# Side-chain swaps in a minibinder against a mobilization protein

The starting design is a helical minibinder of 86 residues, and modelling cannot say with confidence how it sits on its target, a mobilization protein from Gammaproteobacteria. Every structure and outcome here is computed, and nothing is measured.

Target sequence: MEKNKTTQIQFRVSEQEKAEIREKAKSLNLKLSEYILSLHKRKTLPIPPSNIERQQLQQVAHIGNTLNQLLAIVQSGKVPDSEEMQLVIKAISLFIKLHELKR

Starting binder sequence: SKRERIREAVEERLEEARKSKNTKVALALIFVALEGLALRFAEEGDPEIYRIFKRYAEAAEKAAEKDPEAKRIFERKKEEFERAVE

Predicted structure:
């Protein structure tokens, strides 16, 4: 289905740049605009993480904070209790299952 | 595939840690599993998650060097993990 492509972007290129871009798009079996948009979608410049990536990073950060507390206990010479260790194991196991579902 | 062997080895170590009555063994298994997860995420090209898990695995290894019994356990569990994923 066509999208809301009701505007355009214009910029200047050299004749050689134009030929190179057209040849690359053709080799990929893409229209020129599709090729340029696909480069945009592939994050060719530094961009912030998506909402899904941010959510995954928050889950890993939570596990990391729990592990930091566990490591600090061990480094101080104390023994963490079995409940603290089971919570860490459960969080890591859940993270693996969530990651596997995304493929 | 190697990715599947890593996942299976990680899950096996987590299950063994869940059942372990020895805290040093359980900690070694948890941190070996974290290093395995770091390898998996490196293969999938997610360097932020790789760096986080790898950092914690390295900190655990460094902490274990202060206790000869913990060091032996950690090294044995790491060798068993590497063998399982080959």
């Amino acid at each position: 289905m066509e999208k809301n492509k009701t505007t355009q972007i214009q910029f200047r290129v050299s004749e050689q740049e134009k030929a190179e871009i057209r040849e690359k798009a053709k080799s990929l079996n893409l229209k020129l605009s599709e090729y340029i948009l696909s480069l945009h979608k592939r994050k060719t410049l530094p961009i912030p993480p998506s909402n899904i990536e941010r959510q995954q990073l928050q889950q890993v950060a939570h596990i990391g904070n729990t592990l930091n507390q566990l490591l600090a206990i061990v480094q101080s010479g104390k023994v963490p209790d079995s409940e603290e260790m089971q919570l860490v194991i459960k969080a890591i196991s859940l993270f693996i299952k969530l990651h596997e579902l995304k493929r | 595939s190697k990715r599947e062997r890593i996942r299976e080895a990680v899950e096996e170590r987590l299950e063994e840690a869940r059942k372990s009555k020895n805290t040093k063994v359980a900690l070694a298994l948890i941190f070996v599993a974290l290093e395995g997860l770091a390898l998996r995420f490196a293969e999938e090209g997610d360097p932020e998650i790789y760096r986080i898990f790898k950092r914690y695995a390295e900190a655990a290894e460094k902490a274990a060097e202060k206790d000869p019994e913990a060091k032996r356990i950690f090294e044995r569990k790491k060798e068993e993990f590497e063998r399982a994923v080959e």

Each variant is made from the incumbent, the best design so far, and judged against it. Swaps are always in the binder.

1. If L37→F were adopted, would it be worth keeping? No, predicted binding declines. This helix 2 swap replaces a branched side chain with a larger, rigid ring. Neither design has a reliable placement on the target, so contacts cannot explain the decline.

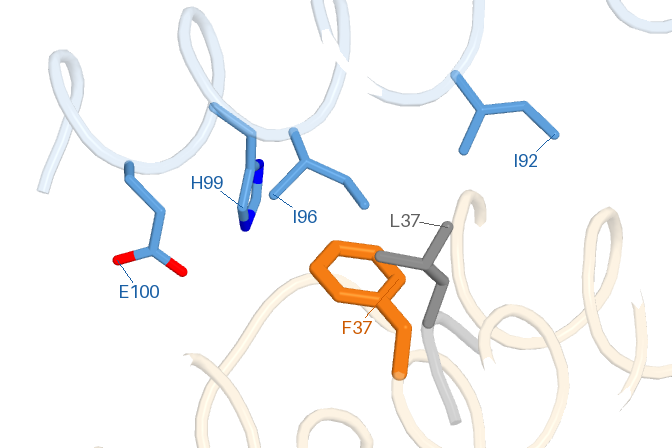
L37→F is shown with the old side chain in gray, the new one in orange, and target I92, I96, H99 and E100 in blue. Dashes in these pictures mark polar contacts in a single prediction; the text follows the consensus of the predictions, so the two can differ.

2. Suppose the budget covers only variants expected to improve binding: does L27→Q with I30→R qualify? It doesn't; predicted binding goes down. Hydrophobic residues on helix 2 give way to an amide and a positive charge. That may remove useful oily surface, but the binding geometry is uncertain and neither swap can be singled out.

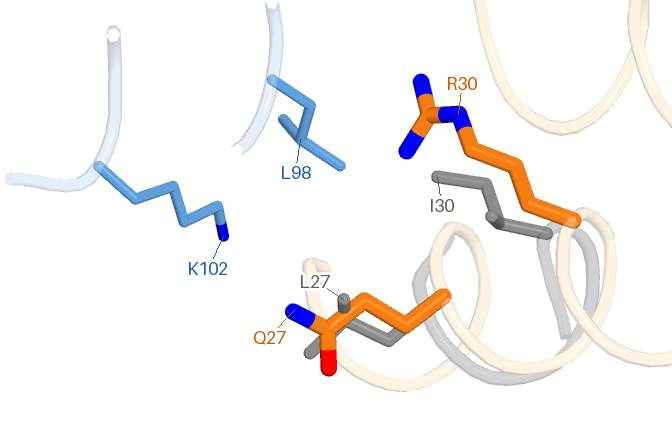
L27→Q and I30→R appear with target L98 and K102, the old binder overlaid on the new pose.

3. Does the variant with I30→W and L37→S lose affinity? Yes, modelled affinity is lost. Helix 2 gains a bulky ring at one position and a small polar group at another. Crowding or lost hydrophobic surface could be responsible, but there are no trustworthy contacts to check.

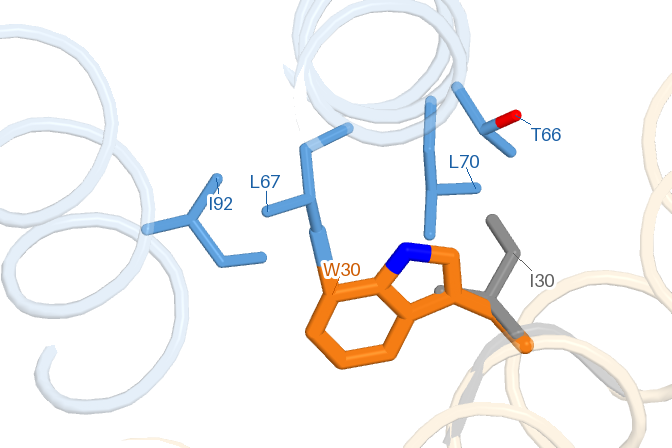
I30→W appears with target T66, L67, L70 and I92, the old binder overlaid on the new pose.

4. True or false: the F53→Y variant is predicted to bind less tightly than the incumbent. True. The swap adds only a hydroxyl to a ring on helix 3. Burying a hydroxyl without a partner is costly, though with the binder's placement unresolved, that explanation is a guess.

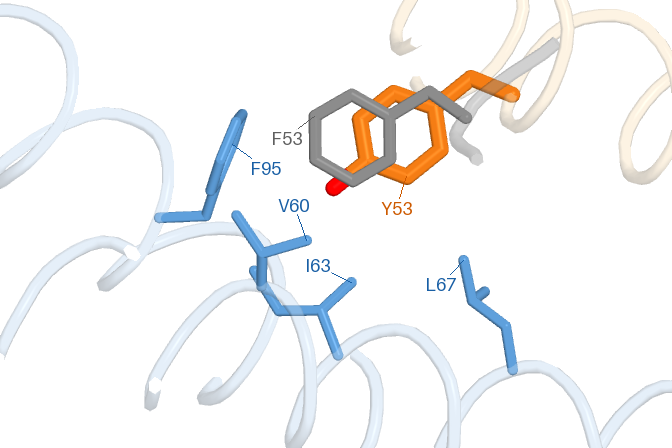
F53→Y is shown with target V60, I63, L67 and F95.

5. Would L14→F together with R18→I be worth keeping? No, computed binding declines. Helix 1 gains an aromatic ring and trades a charge for a branched hydrocarbon, yet the binder still finds no definite seat. Extra hydrophobicity alone is apparently not enough.

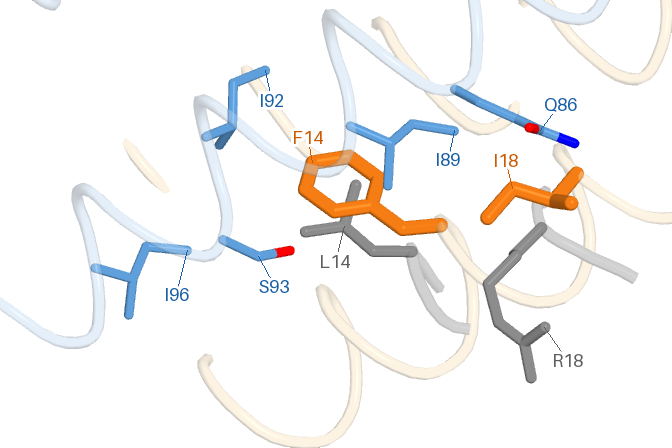
L14→F and R18→I are shown with target Q86, I89, I92, S93 and I96.

6. Does I30→K with L34→Q earn a place in a budget reserved for improvements? It doesn't; expected binding goes down. Helix 2 again exchanges hydrophobic side chains for charged and polar ones, with no dependable contacts to interpret. Replacing I30 has accompanied a decline each time, but always alongside another swap.

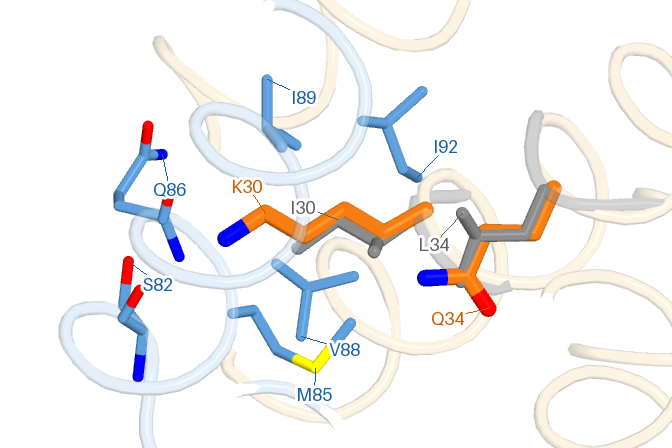
I30→K and L34→Q appear with target M85, V88, I89 and I92, the old binder overlaid on the new pose.

7. Does the A17→G variant lose affinity? No, predicted affinity is about the same. Glycine removes a methyl group from helix 1 and tends to loosen helices, but no clear penalty appears. The placement remains uncertain, and the starting design is still the incumbent.

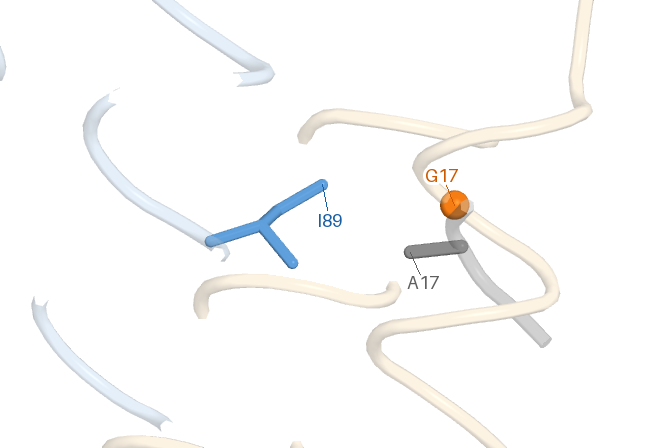
A17→G is shown with target I89.

8. True or false: T23→P weakens modelled binding. False; the variant is predicted to bind more tightly and becomes the incumbent. Where the threonine version had no settled position, P23 now rests against target P80. Proline is well suited to the start of a helix, so it may steady helix 2 while offering a nonpolar ring to this target loop.

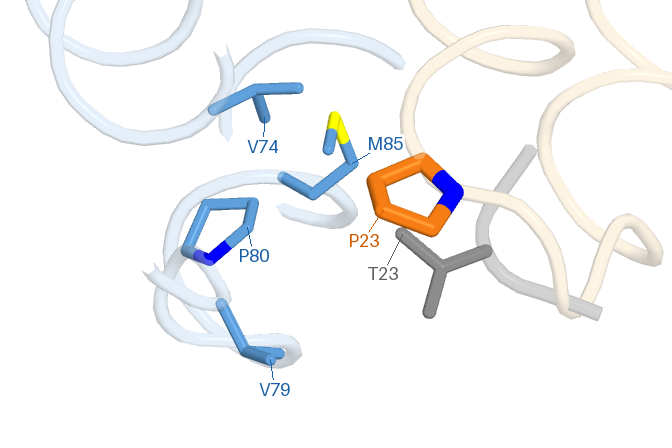
T23→P is shown with target V74, V79, P80 and M85.

9. If A63→S were adopted, would it be worth keeping? Not especially; predicted binding barely changes, so alanine stays. On helix 3, A63 lies against target L71, and its backbone hydrogen-bonds to target Q75. Serine only grazes them, while binder R7 gains contact with target E100, perhaps offsetting the loss.

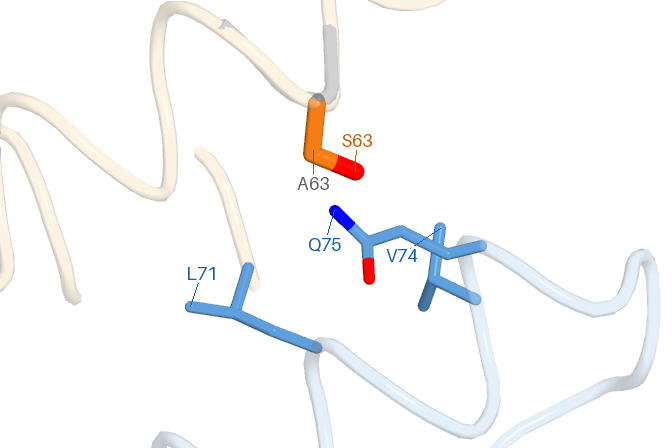
A63→S appears with target L71, V74 and Q75, the old binder overlaid on the new pose.

10. If only improvements are affordable, does I49→L with I52→F qualify? It qualifies; predicted binding rises greatly, and both helix 3 swaps carry forward. Binder I52 met only target V60, whereas F52 spreads across target V60, I63 and G64. Binder position 49 makes only glancing contact before and after. Elsewhere, binder R7 and E11 gain target E100 and I96 respectively, binder F31 shifts from target L67 to L70, and binder E48 and F53 lose contacts. A flat ring plausibly suits the space over a glycine, but the credit belongs to the pair.

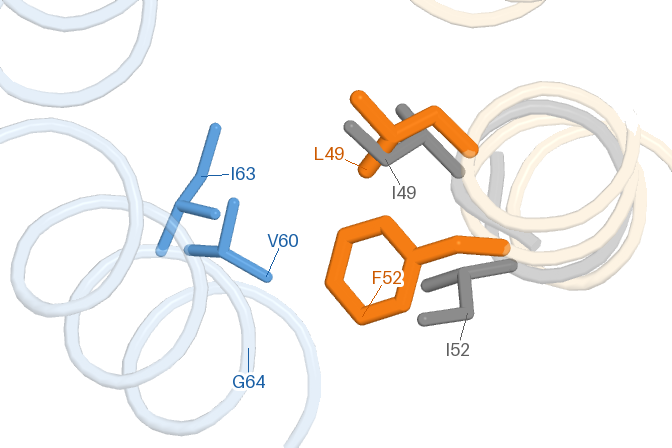
I49→L and I52→F appear with target V60, I63 and G64, the old binder overlaid on the new pose.

11. Does Y56→F cost affinity? No, modelled affinity is roughly preserved, and the incumbent stands. On helix 3, Y56 presses against target L67, N68 and L71 and hydrogen-bonds to target N68 and the backbone of target G64. Phenylalanine retains only the packing against L67 and N68, and binder E11 loses target I96. The hydrogen bonds seem to add little net benefit.

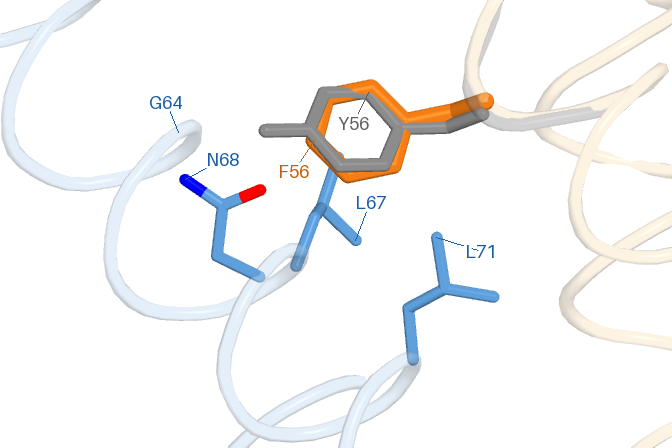
Y56→F is shown with target G64, L67, N68 and L71.

12. True or false: the Y56→L variant is expected to bind less tightly than the incumbent. True, so tyrosine stays. Leucine holds on to target L67 alone, while binder F52 loses target I63 and binder E11 loses target I96. Since phenylalanine also lacks the hydroxyl yet is tolerated, the broad ring is probably what matters.

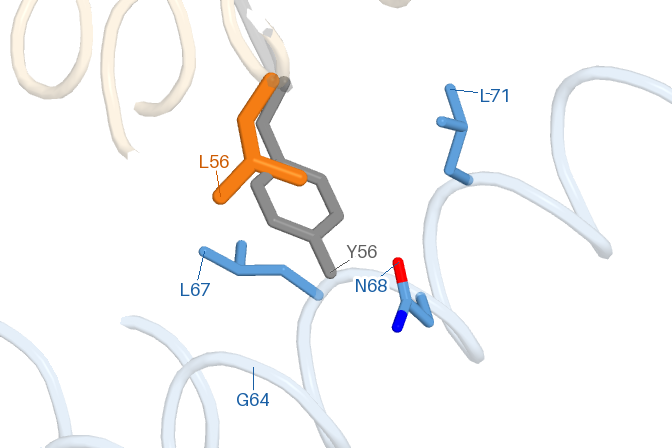
Y56→L is shown with target G64, L67, N68 and L71.

13. Would E11→D be worth adopting? Not especially; computed binding hardly moves, and glutamate stays. From helix 1, E11 leans on target I96, which the shorter aspartate scarcely reaches. This meeting of a charged side chain with a hydrophobic one appears to contribute little.

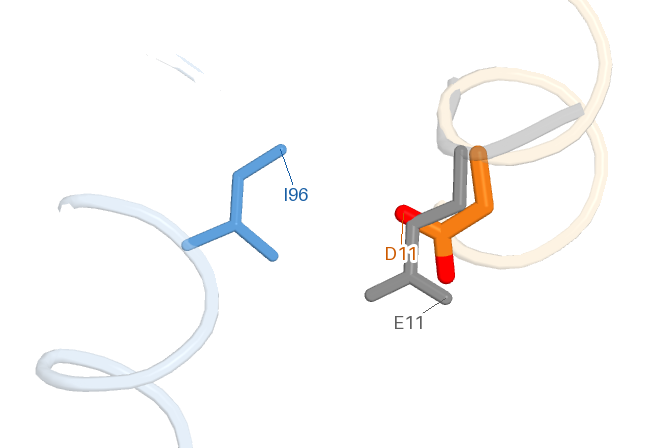
E11→D is shown with target I96.

14. With a budget for gains alone, does F31→L make the cut? It doesn't; predicted binding is flat. On helix 2, F31 touches target L70, whereas leucine has no lasting partner. Binder L27 and I30 also lose target L70 and M85 respectively. Helix 3 may compensate, as binder L49 gains target F95 and binder F52 and F53 gain target L67.

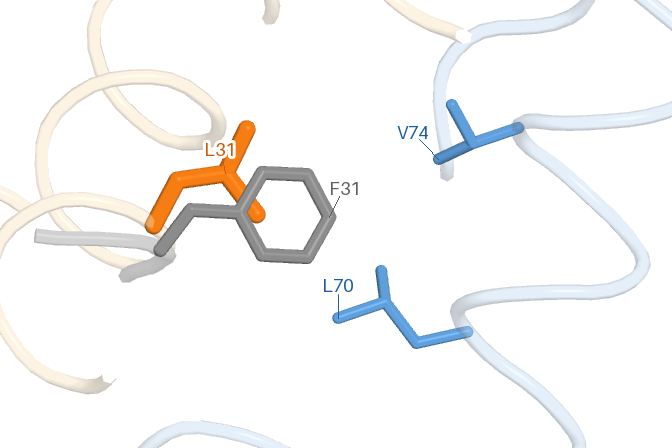
F31→L is shown with target L70 and V74.

15. Does the R40→F variant lose affinity? No, it gains predicted affinity and becomes the incumbent. On helix 2, R40 formed a salt bridge with target E100, whereas F40 lies against target H99. Binder R3 takes over the bridge, though it also comes close to the like-charged target R103, and binder L34 loses target I92. The gain may come from adding ring packing while E100 keeps a partner.

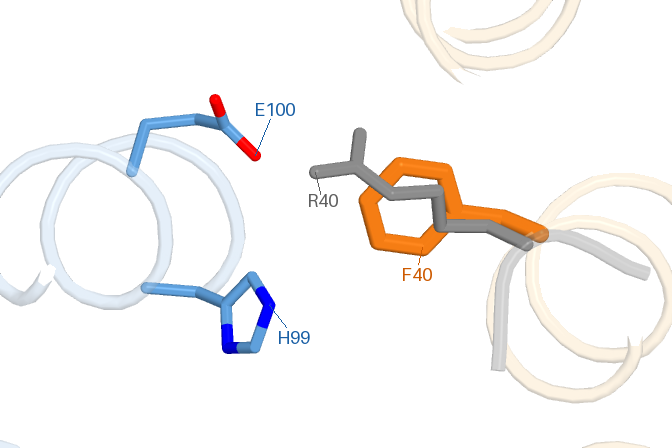
R40→F is shown with target H99 and E100.

16. True or false: F52→W loosens predicted binding. True, and phenylalanine stays. Tryptophan keeps target I63 and G64 and adds target V60, which F52 no longer engages in this incumbent. Binder F31 also gains target L71. However, binder I30, L49 and F53 lose target V88, F95 and I63 respectively, suggesting that the larger ring disturbs the surrounding fit.

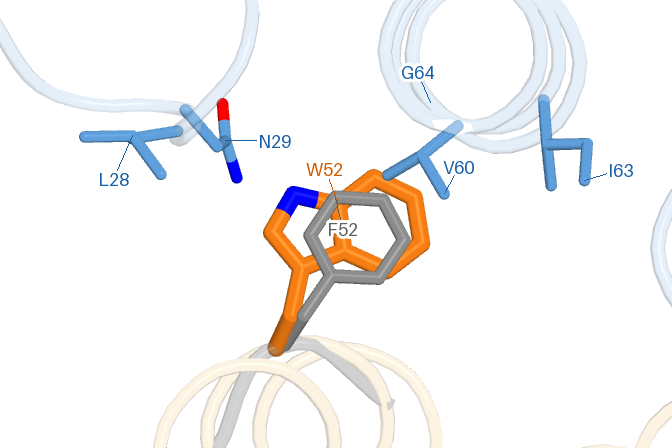
F52→W appears with target L28, N29, V60, I63 and G64, the old binder overlaid on the new pose.

17. If L27→D and F53→L were adopted together, would they be worth keeping? No, predicted binding falls steeply, and the binder can no longer be placed reliably. Binder L27 had nestled among target L70, V74, P80 and M85, while binder F53 met target I63 and F95. A charge in that oily patch is probably costly, but losing the ring may also contribute.

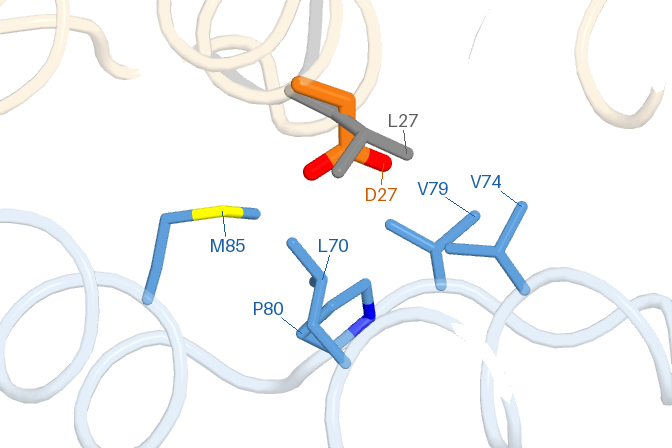
L27→D appears with target L70, V74, V79, P80 and M85, the variant overlaid on the earlier design's pose.

The best design overall carries T23→P, R40→F, I49→L and I52→F. It is predicted to bind far better than the start, and its interface is modelled with confidence.

Final binder sequence: SKRERIREAVEERLEEARKSKNPKVALALIFVALEGLALFFAEEGDPELYRFFKRYAEAAEKAAEKDPEAKRIFERKKEEFERAVE

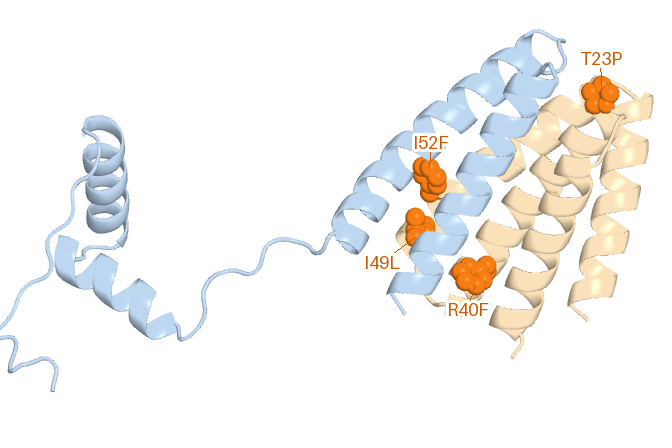
The final complex is shown with the target in pale blue, the binder in pale orange, and side chains that differ from the start as orange spheres.

What does this target want from a binder? The predictions favor a broad hydrophobic face against its helices. On binder helix 2, that means proline at 23 beside the target's V79–P80 loop, and nonpolar L27, I30, L34 and L37 against a target surface that includes L67, L70, M85, I89 and I96. Binder F40 and F41 extend this face to target H99. On binder helix 3, the predictions favor L49 together with F52, the latter over target I63 and G64, plus F53 against target I63 and F95. Position 56 takes tyrosine or phenylalanine against target L67 and N68. Charges fit at the edge, where binder R3 and E44 pair with target E100 and R103.

The predictions disfavor leucine at binder position 56 and tryptophan at 52. They also argue against phenylalanine at 37, tyrosine at 53, and polar or charged residues along the hydrophobic face of helix 2, although that evidence comes from uncertain placements or paired swaps.